The binder, an antibody Fv, covered a helical face of a STAS domain-containing protein from Desulfobacula sp., a surface where glutamates, lysines and an arginine lie among small hydrophobic patches. All structures and binding outcomes described here were computed, and none was tested experimentally.

Target sequence: MEPSVSIKDITIKNINGKTVLGPVTSLTHKNCEQLERFFKNLLTKGVVDIVIDMKSVPLLDSCALELLVEMKNQLKKKGSDLIISDMNDVCTDILVCVKLINEFKIISTKKSRL

Starting binder: VH: EVQLVESGGGLIQPGGSLRLSCAASGLDLDDYKMSWVRQAPGKGLEWVSVIRLLGLTYYADSVKGRFTISRDNSKNTLYLQMNSLRAEDTAVYYCARSDFGLDSWGQGTLVTVSS VL: DIQMTQSPSSLSASVGDRVTITCQASQDVDFILNWYQQKPGKAPKLLIYDASSLHTGVPSRFSGSGSGTDFTFTISSLQPEDIATYYCQQDSFSSSTFGQGTRLEIK

Predicted starting complex, target first:
């Protein structure tokens, strides 16, 4: 387990060889450029196993949607895919409404076998 | 191979309207950010507009309210609708794909706005 | 809007010279700074993206460095085919700005 790094509203952790970006508030135009910069920096370092942890994200706006689609496409060009985890019902409904729910690999870490 | 081919440039009077087209091949337009960049004769590059993957658009202040970027994914074609044209809009207009930077450019189409 | 200022506006150099062009942003643009080459009568070509990453097929004599507000583009050994105008570009989520360009000539 690697130490976490938090810059403003986004944490970065390394968990089991995956880099986990954890926005800690709504993902909107206010922090999309910062998330984009973290992502591009990871790509520059050759990191392609990336998870966006959405458990602390109450809301997405159109800037966030644009960024998530772009991140997915760029990772696919490098032979990987973007994983999104632990979305709430509001963010899930947004993806359904804009017809993007099936475009992402979405997982839940709440359900674990005991 | 990616190819971008602009068309629709020409001579127009101030206040007129013109629509530029950019036909794309070798890529699917909705997988990339697409931009218009212009260059006045003898001058530098000026970014004009971008349409992002889901259709969110942005414009340079110099063209806001007058120009509209759009695309038709069924025709794999990008458009720039230019209204209320001014002499300072005279330029070669390029369409460009953004991946890591603007890595594919068309040949440009000349728009001349003159009395 | 972010302003991008290139220095110098023009320069002449001999084949084999090391050439350096700078680009200064009016505010922090992190790493998102690209460099382009444009030869007369041609569309621009991407050389370097994200400050220092070489675009596919670009010769290794081209390089870039910097972050924040101050960026440098270098040709380690100038070749005759490098006559061109060079542009930096910041590329943010909602806007983009090019520098004014640097015209490079061979003595």
């Amino acid at each position: 387990m690697e130490p976490s790094v938090s810059i403003k509203d986004i944490t970065i952790k390394n968990i089991n060889g995956k880099t986990v970006l954890g926005p800690v508030t709504s993902l909107t135009h206010k922090n999309c450029e910062q998330l984009e910069r973290f992502f591009k920096n990871l790509l520059t370092k050759g990191v392609v196993d990336i998870v966006i942890d959405m458990k602390s994200v109450p809301l997405l706006d159109s800037c966030a949607l644009e960024l998530l689609v772009e991140m997915k496409n760029q990772l696919k060009k490098k032979g990987s895919d973007l994983i999104i985890s632990d979305m709430n019902d509001v963010c899930t409904d947004i993806l359904v409404c804009v017809k993007l729910i099936n475009e992402f690999k979405i997982i839940s870490t709440k359900k674990s076998r005991l | 191979e990616v190819q971008l081919v602009e068309s629709g440039g020409g001579l127009i009077q101030p206040g007129g309207s013109l629509r530029l087209s950019c036909a794309a091949s070798g890529l699917d337009l909705d997988d990339y950010k697409m931009s218009w960049v212009r260059q006045a004769p003898g001058k530098g590059l000026e970014w004009v507009s971008v349409i992002r993957l889901l259709g969110l658009t942005y414009y340079a202040d110099s063209v806001k309210g007058r120009f509209t970027i759009s695309r038709d994914n069924s025709k794999n074609t990008l458009y720039l609708q230019m209204n209320s044209l001014r002499a300072e809009d005279t330029a070669v207009y390029y369409c460009a794909r953004s991946d890591f930077g603007l890595d594919s450019w068309g040949q440009g189409t000349l728009v001349t706005v003159s009395s | 809007d972010i302003q991008m200022t290139q220095s110098p506006s023009s320069l002449s150099a001999s084949v084999g010279d090391r050439v350096t062009i700078t680009c200064q942003a009016s505010q922090d643009v992190d790493f998102i700074l690209n460099w382009y080459q444009q030869k007369p009568g041609k569309a621009p070509k991407l050389l370097i993206y994200d400050a220092s990453s070489l675009h596919t097929g670009v010769p290794s004599r081209f390089s870039g460095s910097g972050s924040g507000t101050d960026f440098t583009f270098t040709i380690s050994s100038l070749q005759p085919e490098d006559i061109a105008t060079y542009y930096c570009q910041q590329d943010s989520f909602s806007s983009s700005t090019f520098g004014q360009g640097t015209r490079l000539e061979i003595k």

Numbering runs sequentially along each chain rather than following an antibody scheme. Binder residues are labelled heavy-chain or light-chain, and all others belong to the target. The starting design served as the current lead until a variant surpassed it.

The first variant changed heavy-chain aspartate 31 to phenylalanine in CDR-H1, where the aspartate made a backbone hydrogen bond with target Asn73. Computed binding fell sharply, and no reliable pose emerged. A backbone bond need not depend on the side chain, so that contact does not explain the loss, although a large ring may suit this polar site poorly.

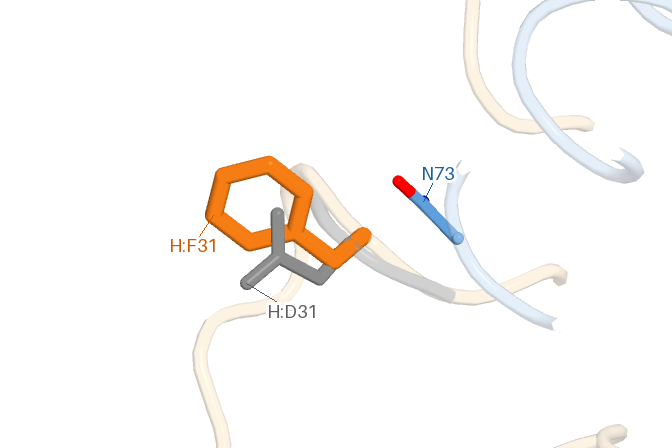
Heavy-chain aspartate 31 to phenylalanine near Asn73, with the old side chain gray, the new one orange and target residues blue. These views use one predicted model apiece and draw its polar contacts as dashes; a bond that most other predictions lack is treated as absent in the text.

The next variant combined heavy-chain lysine 33 to histidine with light-chain aspartate 28 to glutamine and valine 29 to arginine. The lysine lay against Glu70, the aspartate grazed Arg37, and the valine made a backbone hydrogen bond with Arg37. By the model, this variant was far less likely to bind, and its placement was uncertain. Losing positive charge near Glu70 or adding it near Arg37 could each have hurt.

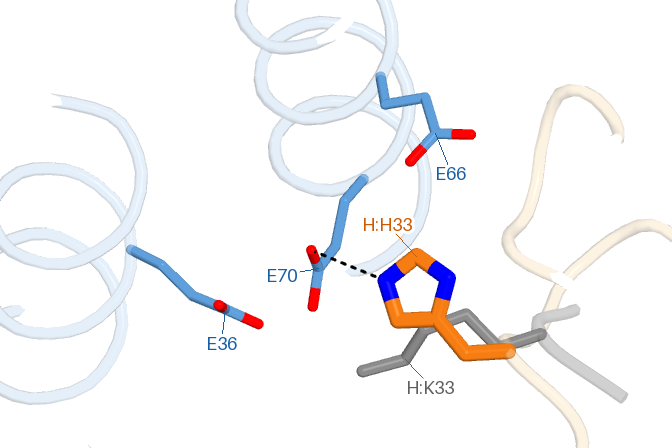
Heavy-chain lysine 33 to histidine, shown with target Glu36, Glu66 and Glu70.

Heavy-chain leucine 54 to glutamine was paired with light-chain phenylalanine 93 to valine. The leucine, in CDR-H2, nestled against Leu65, Glu66, Val69 and Leu100, while the phenylalanine, in CDR-L3, touched Glu33 and Cys63. Computed binding went down. In a shifted pose, the glutamine kept a backbone hydrogen bond with Glu66 but left Leu65 and Leu100, and the valine touched Cys32, Glu33 and Cys63. A polar amide probably suited the leucine-lined patch poorly, though the valine may share the cost.

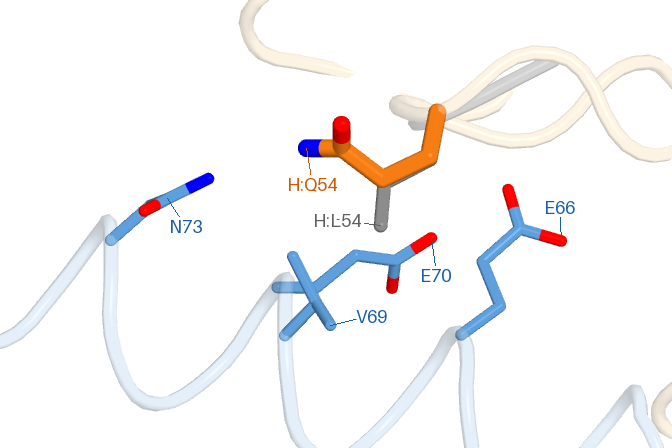
Heavy-chain leucine 54 to glutamine near target Glu66, Val69, Glu70 and Asn73, with the old binder laid onto the new pose.

Heavy-chain arginine 52 to tyrosine replaced a CDR-H2 residue that rested on Glu66 and formed a salt bridge with Glu70. Computed binding was essentially unchanged, and the mutation was not kept. The tyrosine still rested on Glu66, and hydrogen bonds appeared from heavy-chain Tyr32 to Lys77 and heavy-chain Asp99 to Gln74. The salt bridge was apparently dispensable, or offset by these gains.

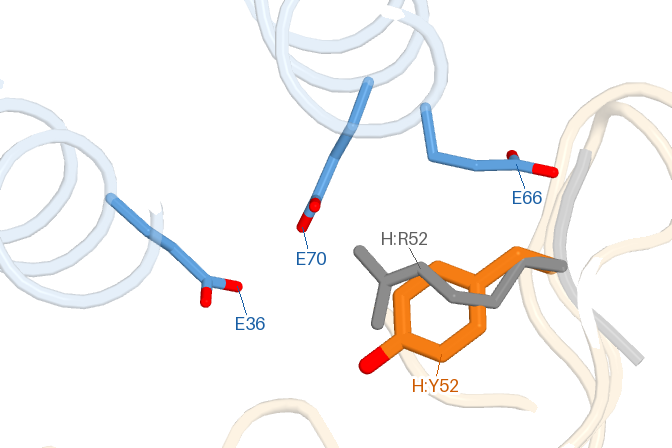
Heavy-chain arginine 52 to tyrosine, shown with target Glu36, Glu66 and Glu70.

In CDR-H3, heavy-chain aspartate 99 to tyrosine altered a salt-bridge partner of Lys77. The model judged the variant much less likely to bind and could not place it with confidence. A bulky, neutral ring cannot balance the lysine's charge, which suggests that the small acid mattered.

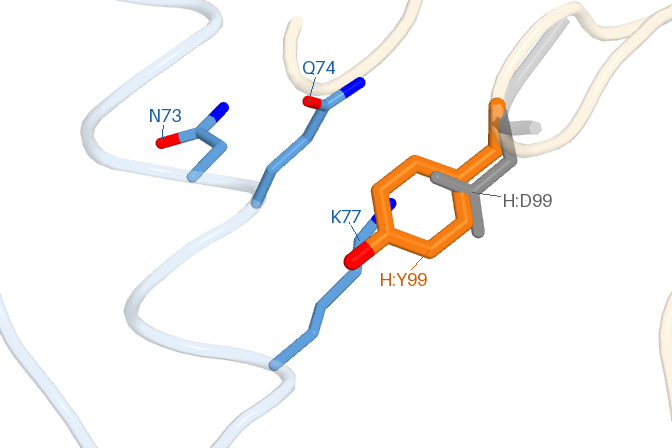
Heavy-chain aspartate 99 to tyrosine near target Asn73, Gln74 and Lys77, laid onto the earlier pose.

Another variant joined heavy-chain arginine 52 to aspartate with light-chain aspartate 28 to threonine and serine 94 to leucine. The arginine contacted Glu66 and Glu70, the original aspartate skimmed Arg37, and the serine had no consistent partner. Computed binding dropped steeply, leaving no dependable pose. Because a neutral tyrosine had been tolerated at heavy-chain position 52, repulsion between the new acid and the glutamates is a plausible, though untested, cause.

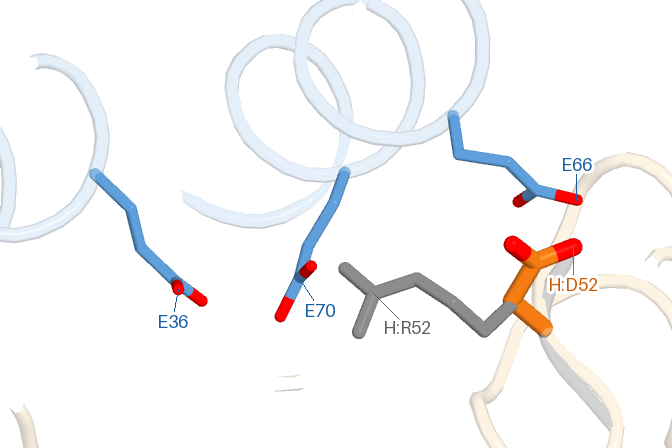
Heavy-chain arginine 52 to aspartate near target Glu36, Glu66 and Glu70, laid onto the earlier pose.

Heavy-chain tyrosine 32 to leucine exchanged a CDR-H1 ring that lay against Lys77. The resulting design was far less likely to bind, by the model, and had no well-defined pose. An aromatic face can accommodate both a lysine's carbon chain and its charge, which leucine may have been unable to match.

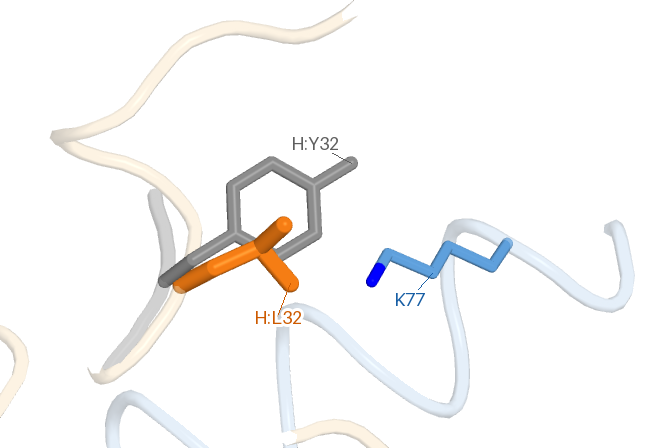
Heavy-chain tyrosine 32 to leucine beside target Lys77.

Light-chain isoleucine 32 to threonine was tested with light-chain phenylalanine 93 to tyrosine. The isoleucine, in CDR-L1, leaned on Lys40, and the phenylalanine on Glu33 and Cys63. Computed binding went down heavily, and the complex could not be reliably modelled. Both mutations added a hydroxyl to a nonpolar contact, and either may have been costly.

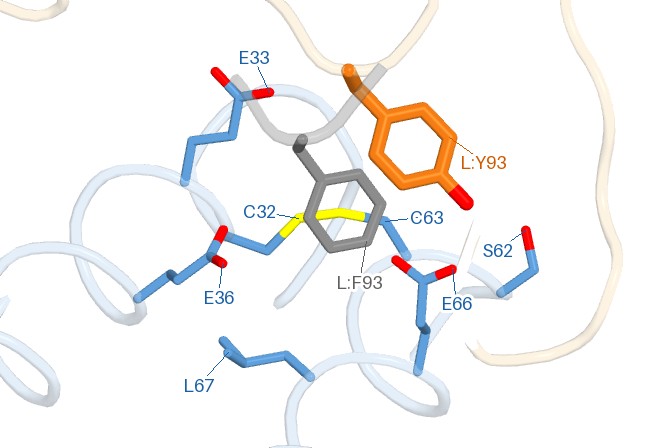
Light-chain phenylalanine 93 to tyrosine amid target Cys32, Glu33, Glu36, Cys63 and Leu67.

The same light-chain contacts with Lys40, Glu33 and Cys63 were then varied by isoleucine 32 to tyrosine and phenylalanine 93 to methionine. The model rated binding far less likely and settled on no pose. The tyrosine may have crowded Lys40, or the flexible methionine may have replaced the ring poorly.

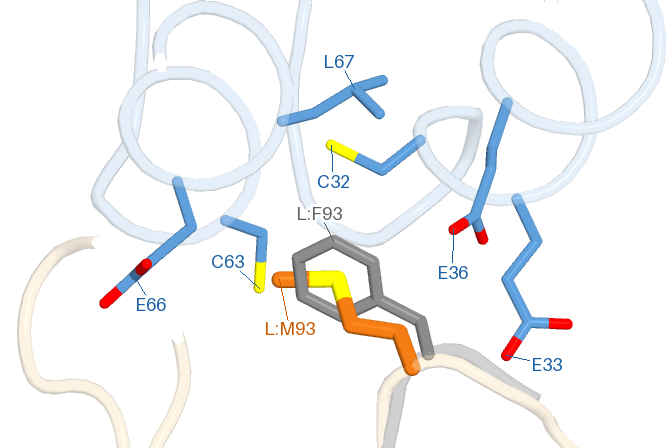
Light-chain phenylalanine 93 to methionine near target Cys32, Glu33, Glu36 and Cys63, laid onto the earlier pose.

Heavy-chain aspartate 31 to glutamate, at the backbone bond with Asn73, was combined with light-chain isoleucine 32 to phenylalanine, beside Lys40, and phenylalanine 93 to isoleucine, beside Glu33 and Cys63. A large fall in computed binding followed, without a trustworthy pose. Each mutation preserved charge or hydrophobicity, so shape may have mattered, but no single culprit could be identified.

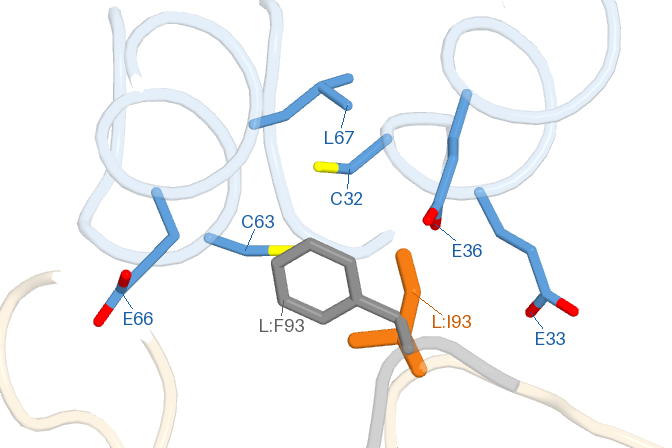
Light-chain phenylalanine 93 to isoleucine amid target Cys32, Glu33, Glu36, Cys63 and Leu67.

Light-chain phenylalanine 93 to asparagine, made alone, replaced the ring touching Glu33 and Cys63. By the model, binding became much less likely, and the docking was uncertain. This isolated mutation suggests that a small polar side chain cannot fill the partly hydrophobic site around Cys63.

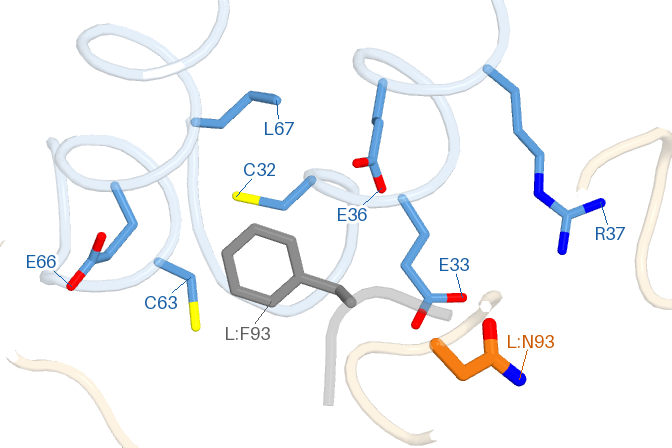
Light-chain phenylalanine 93 to asparagine near target Cys32, Glu33, Cys63 and Leu67, laid onto the earlier pose.

Heavy-chain arginine 52 to methionine, at the contact with Glu66 and Glu70, was paired with light-chain isoleucine 32 to methionine, at the contact with Lys40. Computed binding went up, and this variant became the current lead. The heavy-chain methionine stayed against Glu66, the light-chain methionine lay along Arg37, and light-chain Ser92 gained a hydrogen bond to Glu33. The gain came despite the loss of salt bridges from the arginine and from light-chain Asp50 to Lys40. Flexible nonpolar side chains may fit well along the carbon stems of charged residues, but neither mutation can be credited alone.

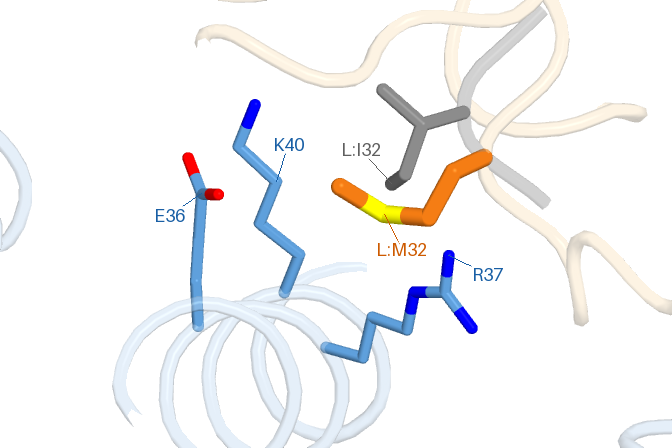
Light-chain isoleucine 32 to methionine beside target Glu36, Arg37 and Lys40.

Light-chain aspartate 30 to glycine changed a CDR-L1 residue that had no stable target contact in the current lead. The model found this variant more likely to bind, and it was carried forward. The glycine only brushed Arg37, but the pose shifted: light-chain Asp28 made a backbone hydrogen bond with Arg37, heavy-chain Phe100 reached Lys77, and heavy-chain Lys33 moved from Glu36 and the like-charged Lys40 toward Glu70. The benefit was probably indirect, with glycine letting the loop and the whole Fv settle differently.

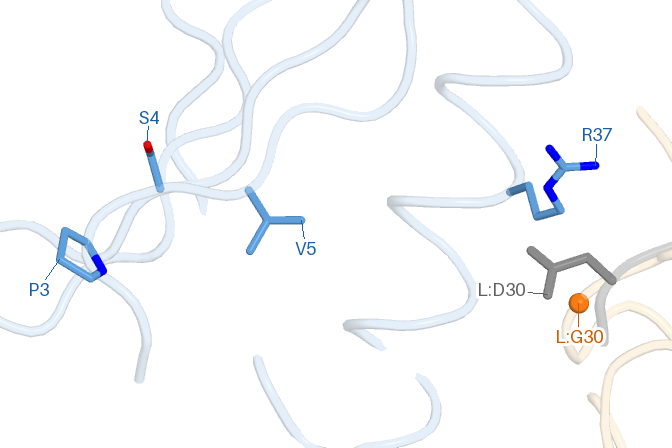
Light-chain aspartate 30 to glycine, shown with target Pro3, Ser4, Val5 and Arg37.

Heavy-chain leucine 53 to valine was introduced with light-chain aspartate 91 to glutamate and serine 92 to glutamine. The leucine covered Val69 and Glu70 and made a backbone hydrogen bond with Glu66, the aspartate grazed Glu36, and the serine bonded to Glu33. Computed binding declined sharply, with no credible pose. Valine may have been too short, or the longer CDR-L3 side chains may have fitted badly against the glutamates.

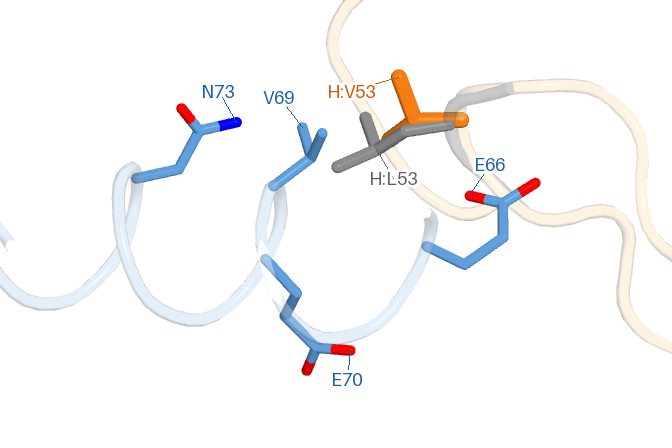
Heavy-chain leucine 53 to valine near target Glu66, Val69, Glu70 and Asn73, laid onto the earlier pose.

Heavy-chain leucine 53 to lysine, at the same contact with Glu66, Val69 and Glu70, came with light-chain serine 94 to glycine, which lightly touched Glu33. This variant was far less likely to bind than the current lead, by the model, and its position remained unresolved. Despite the nearby acids, a charge may be unwelcome over Val69, although glycine could also have loosened CDR-L3.

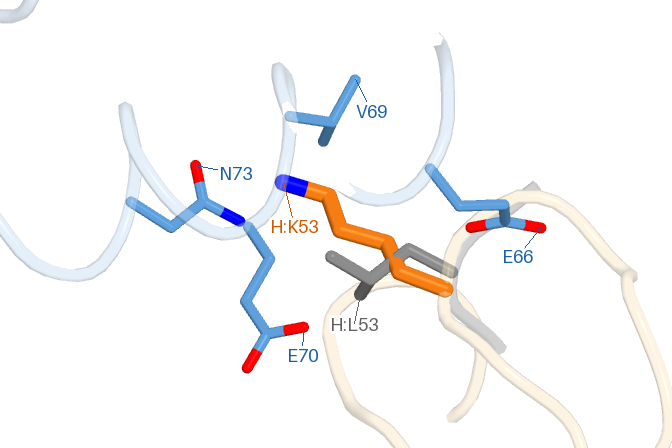
Heavy-chain leucine 53 to lysine near target Glu66, Val69, Glu70 and Asn73, laid onto the earlier pose.

Heavy-chain methionine 52 to tyrosine was combined with light-chain glycine 30 to glutamate. The methionine rested on Glu66, and the glycine sat at the edge of Arg37. Computed binding went far down. The tyrosine kept the Glu66 contact and the glutamate hydrogen-bonded to Gln34, but the pose moved, and heavy-chain Lys33 traded its salt bridge with Glu70 for one with Glu36. This partly reversed the shift seen with glycine, which points toward the glutamate, though the tyrosine had been tolerated only in a different background.

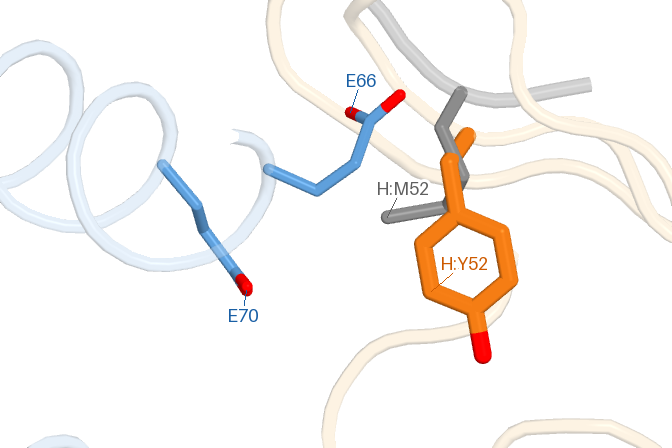
Heavy-chain methionine 52 to tyrosine beside target Glu66 and Glu70.

Heavy-chain leucine 53 to phenylalanine was tested with light-chain serine 52 to isoleucine and phenylalanine 93 to leucine. The heavy-chain leucine covered Val69 and Glu70, the CDR-L2 serine grazed Thr44, and the light-chain phenylalanine by then touched Cys32, Glu36 and Cys63. Computed binding rose, making this variant the current lead. The new phenylalanine preserved its predecessor's contacts, the isoleucine pressed against Thr44, and the new leucine reached Leu67 while keeping a backbone hydrogen bond with Glu36. Better nonpolar fit is a likely reason, though the individual contributions are unknown.

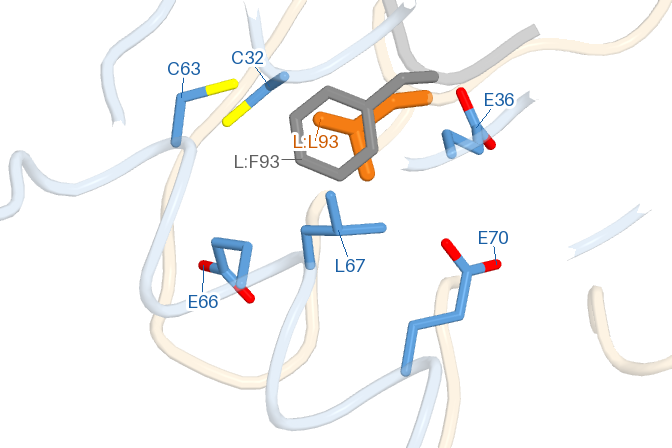
Light-chain phenylalanine 93 to leucine amid target Cys32, Glu36, Cys63 and Leu67.

This variant was the best overall, with a confidently modelled interface and much higher computed binding than the start. It carried heavy-chain Met52 and Phe53 and light-chain Gly30, Met32, Ile52 and Leu93.

Final binder: VH: EVQLVESGGGLIQPGGSLRLSCAASGLDLDDYKMSWVRQAPGKGLEWVSVIMFLGLTYYADSVKGRFTISRDNSKNTLYLQMNSLRAEDTAVYYCARSDFGLDSWGQGTLVTVSS VL: DIQMTQSPSSLSASVGDRVTITCQASQDVGFMLNWYQQKPGKAPKLLIYDAISLHTGVPSRFSGSGSGTDFTFTISSLQPEDIATYYCQQDSLSSSTFGQGTRLEIK

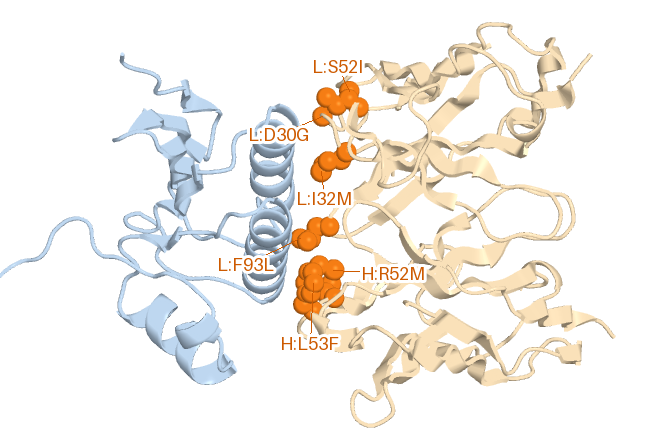
The final complex, with the target pale blue, the binder pale orange and side chains that differ from the start as orange spheres.

The predictions favored a nonpolar CDR-H2, with heavy-chain Met52 against Glu66, Phe53 over Val69 and Leu54 against Leu65 and Leu100. Heavy-chain residues 53 to 56 also held Glu66 through backbone hydrogen bonds. Around this core, the favored design matched charges, pairing heavy-chain Lys33 with Glu70, heavy-chain Asp99 with Lys77 and light-chain Asp50 with Lys40, while heavy-chain Phe100 lay against Leu43, Gln74, Lys77 and Lys78. On the light-chain side, the model preferred glycine at position 30, small polar residues at 92 and 94 facing Glu33, and nonpolar side chains at 31, 32, 52 and 93, although several of these were never tested alone.

Single mutations gave the clearest warnings: the predictions disfavored an aromatic ring in place of heavy-chain Asp31 or Asp99, leucine in place of heavy-chain Tyr32, and asparagine at light-chain position 93. Less certainly, they argued against an acid at heavy-chain position 52 or light-chain position 30, and against short or polar side chains at heavy-chain positions 53 and 54.